# Tuning a nanobody against a streptococcal ABC transporter

The target is the ATP-binding protein of a Streptococcus ABC transporter. The nanobody covers a largely helical surface, where leucine, alanine and methionine side chains form a hydrophobic patch bordered by lysines and arginines.

Target sequence: MVVLGGQDLIGRSYISLSQGEKQLLLIARSLMEKPELLILDEATSGLDLFARERLLDQIGKITQMNQAPTILYVTHHVEEITAAMDHVLLLKEGQIIAQGPKKEIFQKEVMDRFYPQPVELIELGEDRYFIKVEVRSS

Starting nanobody: EVQLQASGGGLVQAGGSLRLSCAASRSISGFLPMGWYRQAPGKQRELVASILLDDGTHYPDSVKGRFAISRDNAENTVYLQMNSLKPEDTAVYYCNTYDSDLEEFWGQGTQVTVSS

Predicted starting complex, target first:
Amino acid sequence: MVVLGGQDLIGRSYISLSQGEKQLLLIARSLMEKPELLILDEATSGLDLFARERLLDQIGKITQMNQAPTILYVTHHVEEITAAMDHVLLLKEGQIIAQGPKKEIFQKEVMDRFYPQPVELIELGEDRYFIKVEVRSS
Amino acid sequence: EVQLQASGGGLVQAGGSLRLSCAASRSISGFLPMGWYRQAPGKQRELVASILLDDGTHYPDSVKGRFAISRDNAENTVYLQMNSLKPEDTAVYYCNTYDSDLEEFWGQGTQVTVSS
């Protein structure tokens, strides 16, 4: 019998990582190539509230790096758009509904054109926003 | 906060081999990538090897098949085995890693010189 004690301190395979750790790994791997553009598409998908906010904070730190890439953050959730993100493009059915500085885009009239039904736009301070759907009584 | 110490460089004849070591001052997270870069005089620093948690590796075409990255988590050390060395591999070699906040840490360079 040939036995070599594999020092597989494998406690952590890719499958055993938390979803937040998986996203960090992918982001760090991309940064090793020193890109000019970093696209983050639904990067918080599957994260609980605390893990999501931690990842958003880490993404914000990327913008502070020397030779930081331009970041294109793609999300369905307005509340994920942090103070580190200053321009917004609203895309619906392949068409640009609006684009520009975040404060010009986050207006009730614009949100009502973007969403399929009326919404309430709530500013949470610190350049964060939340969308509340207006539910019809029936 | 993480200190990386690269070593193992030197002068070697073309066709020879060297093994570089990069020792970390403390345990490194095993899930973030680690890598080796090189910089020749007058050129930009370029990635020559990277390794992931699952021991997945990546190499540019210029070194693929000749260089091999590995790690020993018990020793907190990453290695670069360089075989079939060519004069164009002459450069200062640097190791790097990231912490959980995506801060980048670099080791001191180690000089590799390949003579014809």
């Amino acid at each position: 019998m040939v036995v070599l004690g594999g020092q597989d301190l494998i406690g952590r395979s890719y499958i055993s990582l938390s979803q937040g750790e998986k996203q960090l790994l992918l982001i760090a791997r991309s940064l090793m190539e020193k890109p000019e553009l970093l696209i983050l598409d639904e990067a918080t998908s599957g994260l609980d509230l605390f893990a999501r906010e931690r990842l958003l904070d880490q993404i914000g730190k990327i913008t502070q790096m020397n030779q930081a890439p331009t970041i294109l953050y793609v999300t369905h959730h307005v509340e994920e758009i942090t103070a580190a993100m200053d321009h917004v493009l609203l895309l619906k059915e392949g068409q640009i509904i609006a684009q520009g500085p975040k404060k010009e885009i986050f207006q009730k009239e614009v949100m009502d054109r973007f969403y399929p039904q009326p919404v309430e736009l709530i500013e949470l301070g610190e350049d964060r926003y939340f969308i509340k759907v207006e539910v019809r009584s029936s | 906060e993480v200190q990386l110490q690269a070593s193992g460089g030197g002068l070697v004849q073309a066709g020879g081999s060297l093994r570089l070591s990069c020792a970390a001052s403390r345990s490194i997270s095993g899930f973030l990538p680690m890598g080796w870069y090189r910089q020749a005089p007058g050129k930009q620093r370029e990635l020559v090897a990277s390794i992931l948690l699952d021991d997945g590796t990546h190499y540019p075409d210029s070194v693929k098949g000749r260089f091999a990255i590995s790690r020993d988590n018990a020793e907190n050390t990453v290695y670069l085995q360089m075989n079939s060395l060519k004069p164009e591999d002459t450069a200062v070699y640097y190791c790097n890693t990231y912490d959980s906040d995506l801060e980048e840490f670099w080791g001191q360079g180690t000089q590799v010189t390949v003579s014809s």

All structures and outcomes here come from computation, and none has been checked by experiment. Residues are numbered sequentially along each chain, without an antibody numbering scheme.

At the start, the binder's Pro33, Tyr37, Leu47, Ser50 and Tyr98 surround target Met32, while its Asp101 and Glu104 form salt bridges with target Lys61 and Lys34. Each design mutates the baseline, meaning the best binder so far.

## Met52, Ile53 and Phe98

The first design puts methionine in place of Leu52, isoleucine in place of Leu53 and phenylalanine in place of Tyr98. Predicted verdict: gain. These positions keep their contacts, while Met52 adds target Leu25 and Phe98 adds target Ala28. Broader hydrophobic packing may be responsible, though no single mutation can be credited. All three enter the baseline.

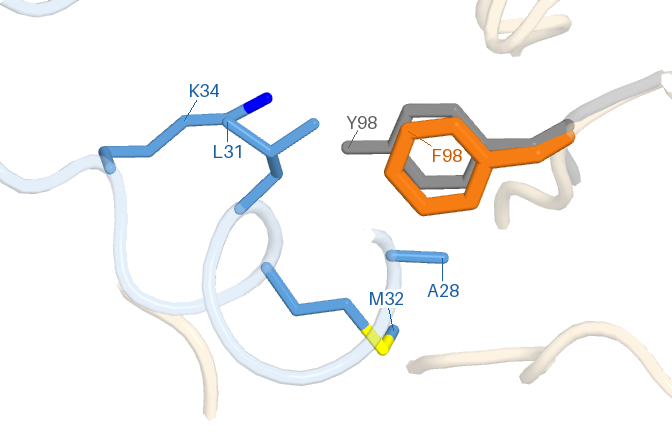
Phenylalanine (orange) in place of Tyr98 (gray), with target Ala28, Leu31, Met32 and Lys34 (blue). Each close-up shows one of several predicted models, with close polar atoms joined by dashes; the description keeps to bonds found in a majority of the models.

## Thr29

With threonine in place of Ser29, predicted binding stays about level with the baseline. Serine only grazes target Gly6 and threonine finds no lasting partner, suggesting a peripheral position. Serine stays.

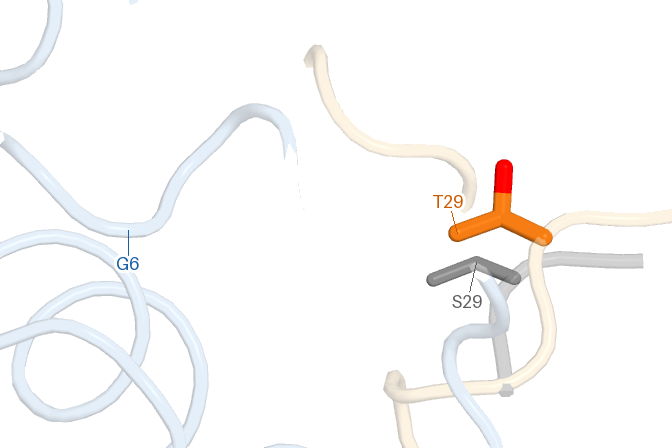
Threonine in place of Ser29, with target Gly6.

## Arg50

Our model suggests that arginine in place of Ser50 severely hinders recognition of the target. Serine rests against target Met32, whereas the mutant cannot be placed reliably. A long, charged side chain probably fits poorly here, and it is dropped.

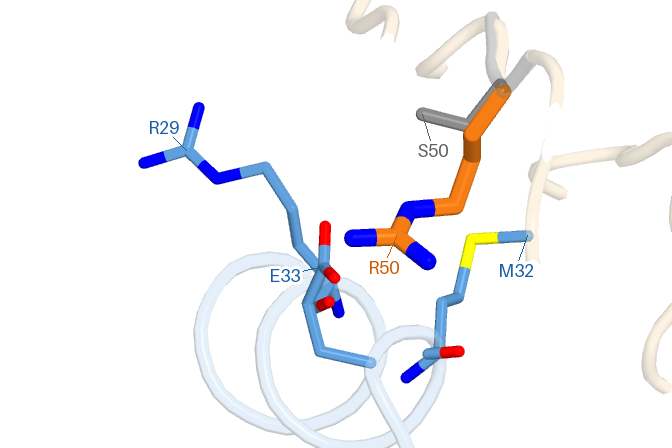
Arginine in place of Ser50, overlaid on the baseline pose, with target Arg29, Met32 and Glu33.

## Ile27, Arg31 and Trp52

Modeled here are isoleucine in place of Ser27, arginine in place of Phe31 and tryptophan in place of Met52, which appear to impair binding greatly. No dependable complex emerges. Arginine may spoil Phe31's packing against target Leu9, Leu17 and Leu24, or tryptophan may crowd target Leu25 and Arg29. The baseline stands.

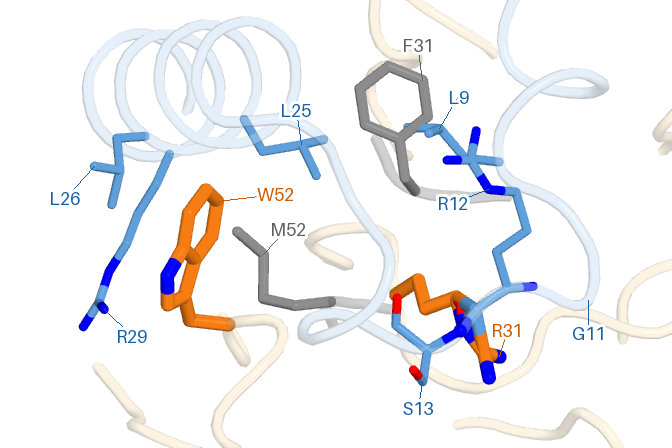
Arginine in place of Phe31 and tryptophan in place of Met52, with target Leu9, Arg12, Leu25 and Arg29.

## Met33 and Tyr98

Next come methionine in place of Pro33 and tyrosine in place of Phe98. Predicted verdict: loss. Met33 adds target Arg29, and Tyr98 trades packing on target Ala28 for a hydrogen bond to target Lys34. The binder shifts, taking its Phe31 off target Leu17, Glu21 and Leu24. The new contacts apparently fail to compensate, and neither mutation is kept.

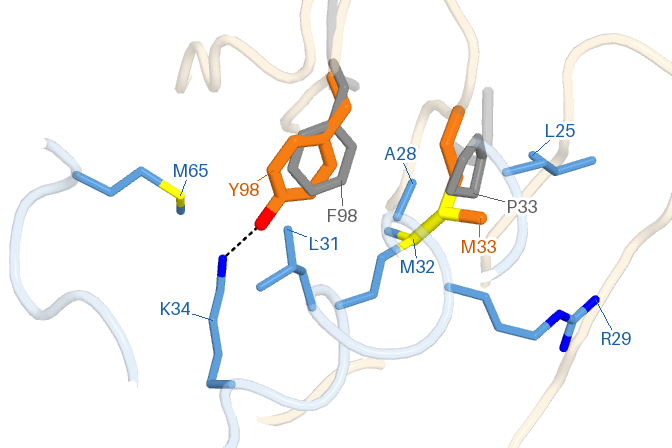
Methionine in place of Pro33 and tyrosine in place of Phe98, with target Ala28, Arg29, Met32 and Lys34.

## Leu98

With leucine in place of Phe98, predicted binding is essentially unchanged. Leucine keeps target Leu31 but gives up Ala28 and Met32. As the binder shifts, its Phe31 loses contacts, but its Leu32 reaches target Ala28 and its Ile53 and Asp54 reach target Leu25, perhaps balancing the losses. Phe98 stays.

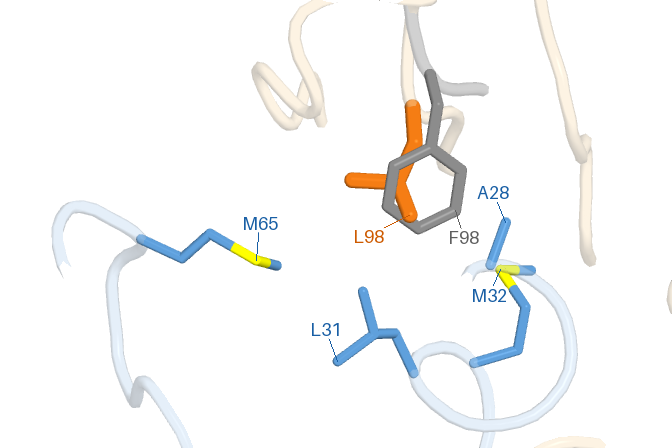
Leucine in place of Phe98, with target Ala28, Leu31, Met32 and Met65.

## Leu35

The model suggests that leucine in place of Gly35 strongly hinders recognition. Glycine lies just within reach of target Met32, and the mutant has no convincing placement, possibly for lack of room. Glycine is retained.

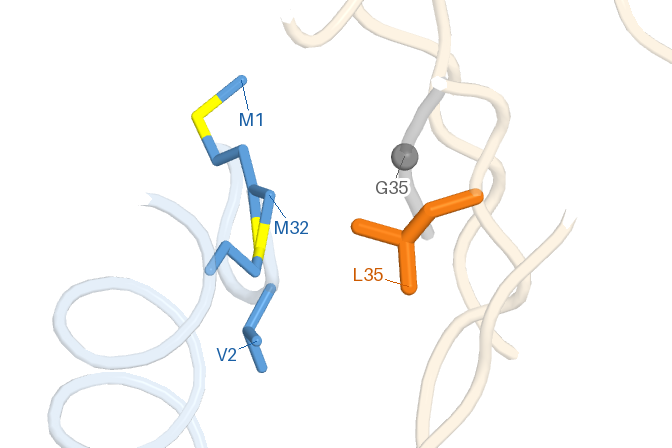
Leucine in place of Gly35, with target Met1, Val2 and Met32.

## Thr28, Met35 and Gly100

This design models threonine in place of Ile28, methionine in place of Gly35 and glycine in place of Ser100, and binding appears impaired. Position 28 still lacks a stable contact, and Gly100 preserves the backbone hydrogen bond to target Gln58. Met35 meets target Met32, but the binder moves and its Ser50 and Phe98 lose that residue, hinting at crowding. The set is discarded.

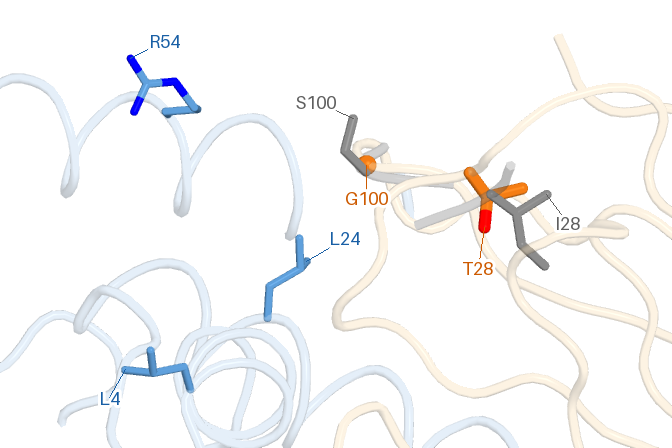
Threonine in place of Ile28 and glycine in place of Ser100, with target Leu4, Leu24 and Arg54.

## Tyr96

Now consider tyrosine in place of Asn96. Predicted verdict: gain. Asparagine merely brushes target Met32, whereas tyrosine packs against it and hydrogen-bonds to target Lys34. A ring with a polar tip seems to suit this boundary between greasy and charged surface. The binder shifts, giving up Phe31 contacts while its Met52 gains target Ala28 and its Ile53 and Asp54 gain target Leu25. Tyr96 joins the baseline.

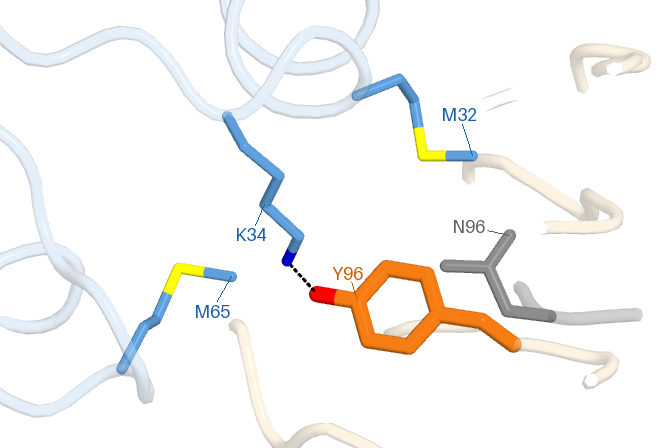
Tyrosine in place of Asn96, with target Met32, Lys34 and Met65.

## Phe96, Val98 and Gly101

With phenylalanine in place of Tyr96, valine in place of Phe98 and glycine in place of Asp101, predicted binding deteriorates sharply. No trustworthy pose results. Plausible causes include losing the hydroxyl that bonds to target Lys34, the ring against target Ala28, Leu31 and Met65, and the salt bridges to target Arg54 and Lys61. The baseline holds.

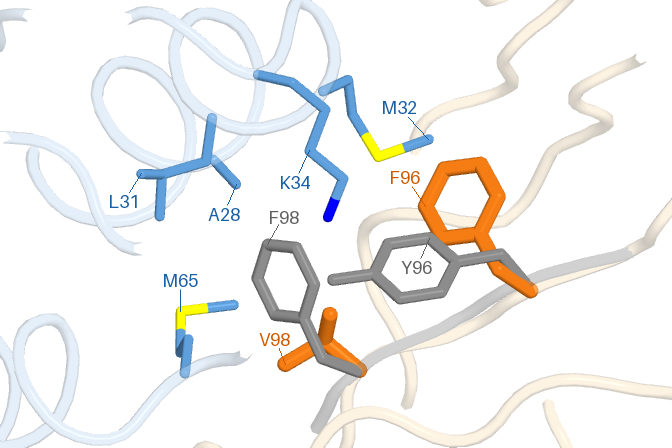
Phenylalanine in place of Tyr96 and valine in place of Phe98, overlaid on the baseline pose, with target Leu31, Met32 and Lys34.

## Leu52, Asn96 and Gly100

Our model suggests that leucine in place of Met52, asparagine in place of Tyr96 and glycine in place of Ser100 together hinder recognition. Leu52 loses target Leu25 and Ala28, Asn96 only skims target Met32 and Lys34, and Gly100 lacks serine's hydrogen bond to target Arg54. Renewed packing by binder Phe31 and Pro33 seems insufficient, and nothing is carried forward.

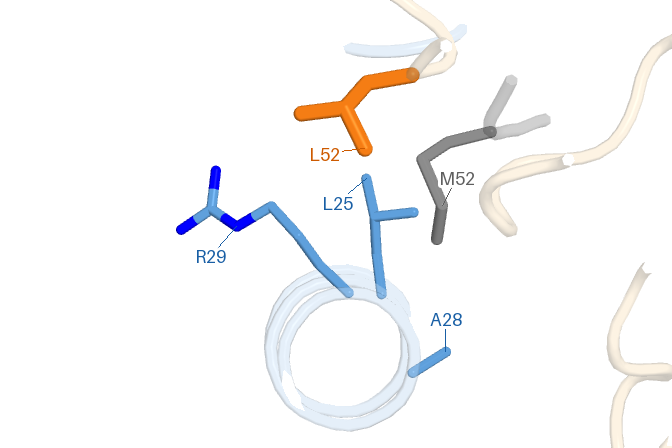
Leucine in place of Met52, with target Leu25, Ala28 and Arg29.

## Phe102 and Asp104

Modeled next are phenylalanine in place of Leu102 and aspartate in place of Glu104, which appear to enhance binding. Leucine touches target Lys61, Ile62 and Met65; the ring leaves Lys61 but adds target Leu24, Ile27, Leu31 and Gln58, probably filling a hydrophobic hollow between helices. The shorter Asp104 gives up the salt bridge to target Lys34 but gains packing and further hydrogen bonding with target Asn66. Either could contribute, and both enter the baseline.

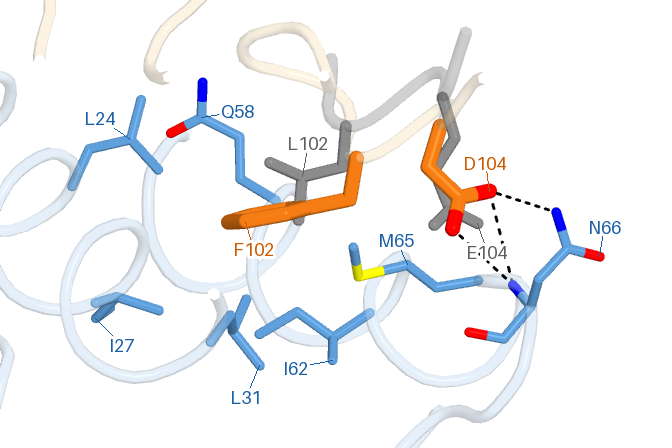
Phenylalanine in place of Leu102 and aspartate in place of Glu104, with target Leu24, Ile27, Leu31, Ile62 and Asn66.

## His102 and Glu104

This design puts histidine in place of Phe102 and glutamate in place of Asp104. Predicted verdict: heavy loss. The binder's position becomes uncertain. Since earlier baselines carry Glu104, the likelier cause is polar histidine among target Leu24, Leu31 and Ile62. Neither is kept.

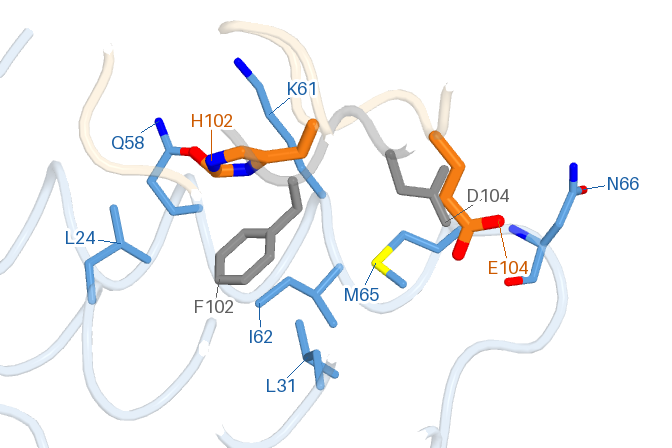
Histidine in place of Phe102 and glutamate in place of Asp104, with target Leu24, Leu31, Ile62 and Asn66.

## Leu98 alongside Tyr96, Phe102 and Asp104

With leucine in place of Phe98 on this newer baseline, predicted binding deteriorates. Phenylalanine presses against target Ala28, Leu31, Met32 and Met65, a patch leucine hardly reaches, and binder Asp101 and Asp104 also lose contacts. A once-neutral mutation can thus become costly after its neighbors change. Phe98 remains.

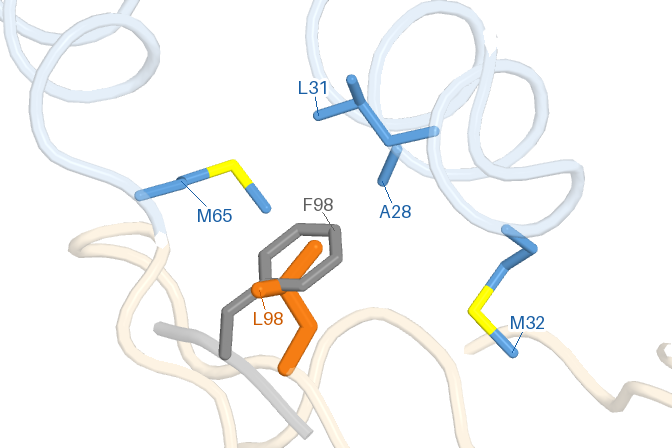
Leucine in place of Phe98, with target Ala28, Leu31, Met32 and Met65.

## Pro98, Arg100 and Thr102

The model suggests that proline in place of Phe98, arginine in place of Ser100 and threonine in place of Phe102 greatly hinder recognition. No reliable arrangement is found. Both rings that contact target Leu31 and Met65 are gone, and proline may also distort the binder's CDR3 loop. The baseline is unchanged.

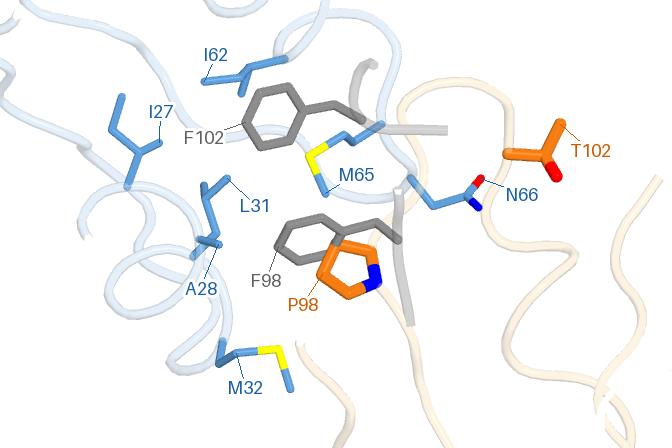
Proline in place of Phe98 and threonine in place of Phe102, overlaid on the baseline pose, with target Leu31, Ile62 and Met65.

## Ile33 and Asp35

Modeled together, isoleucine in place of Pro33 and aspartate in place of Gly35 appear to impair binding severely. Ile33 still touches target Met32, and Asp35 forms a salt bridge with target Lys34. However, the binder shifts, and its Tyr37 leaves both residues for target Asn66 and Gln67. That disruption probably outweighs the new charge pair, and the design is set aside.

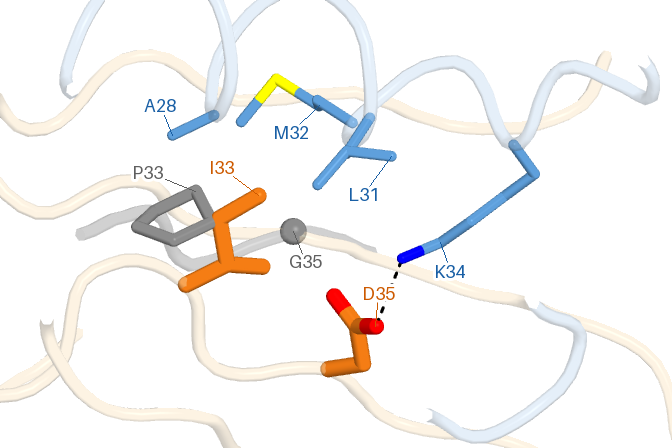
Isoleucine in place of Pro33 and aspartate in place of Gly35, with target Met32 and Lys34.

## Gln33 and Tyr101

Next come glutamine in place of Pro33 and tyrosine in place of Asp101. Predicted verdict: large loss. Without a credible pose, we can only infer that proline's packing on target Met32, aspartate's salt bridge to target Lys61, or both are missed. The baseline stands.

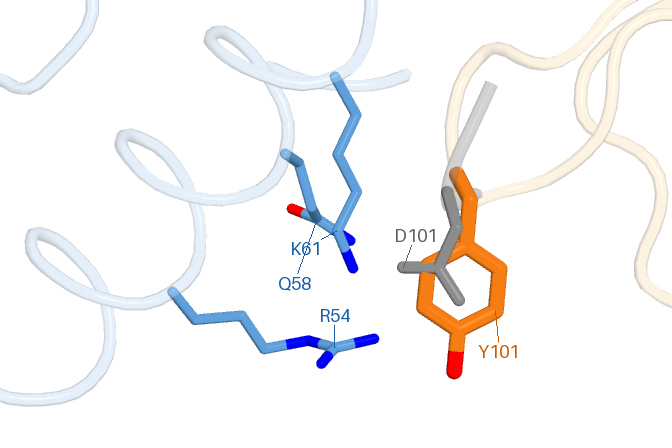
Tyrosine in place of Asp101, overlaid on the baseline pose, with target Arg54, Gln58 and Lys61.

## Asn96

With asparagine in place of Tyr96, predicted binding falls far below the baseline. Asparagine still hydrogen-bonds to target Lys34 but no longer packs against it or target Met32, and binder Phe98, Ser100 and Phe102 lose contacts too. A new salt bridge from binder Asp104 to target Lys34 does not rescue it, suggesting that the ring itself matters. Tyr96 stays.

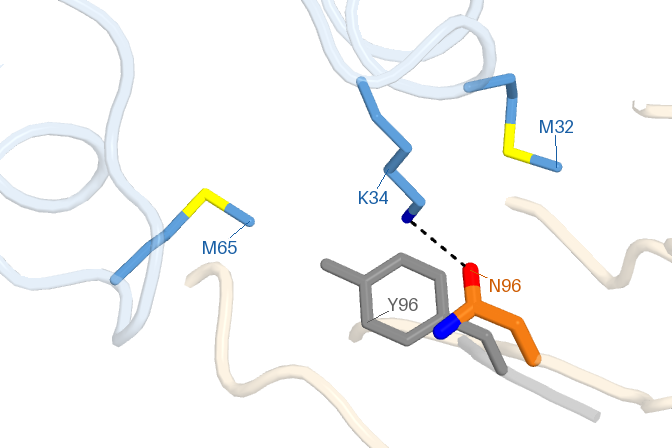
Asparagine in place of Tyr96, with target Met32, Lys34 and Met65.

## What this target wants from a binder

The best design carries Met52, Ile53, Tyr96, Phe98, Phe102 and Asp104, and is predicted to bind far better than the starting nanobody.

Final sequence: EVQLQASGGGLVQAGGSLRLSCAASRSISGFLPMGWYRQAPGKQRELVASIMIDDGTHYPDSVKGRFAISRDNAENTVYLQMNSLKPEDTAVYYCYTFDSDFEDFWGQGTQVTVSS

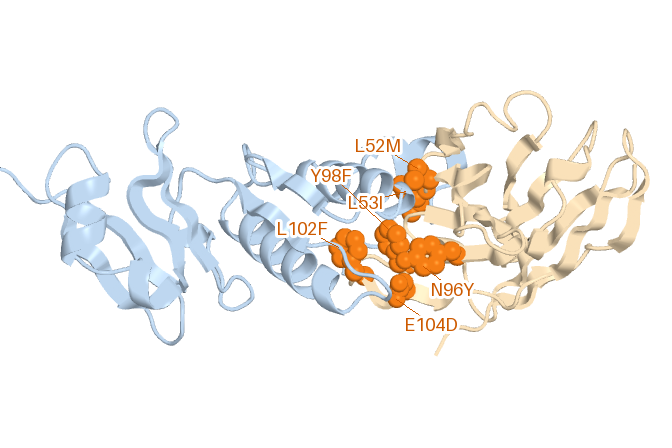
The final complex, with the target pale blue, the binder pale orange and side chains that differ from the start as orange spheres.

The predictions favor aromatic side chains in the binder's CDR3: tyrosine at 96 against target Met32 and Lys34, and phenylalanines at 98 and 102 on the hydrophobic patch around target Leu31. Binder Leu32, Pro33, Tyr37, Leu47, Met52 and Ile53 extend this packing. At the polar rim, the favored design pairs Asp101 with target Lys61, Asp104 with target Asn66 and the Ser100 backbone with target Gln58.

The predictions disfavor bulk or charge at binder positions 35 and 50, beside target Met32, and smaller replacements for the final aromatic residues. Designs that replace Pro33 also fare worse, although it never changes alone. A new hydrogen bond or salt bridge seems a poor trade whenever it comes at the expense of this central packing.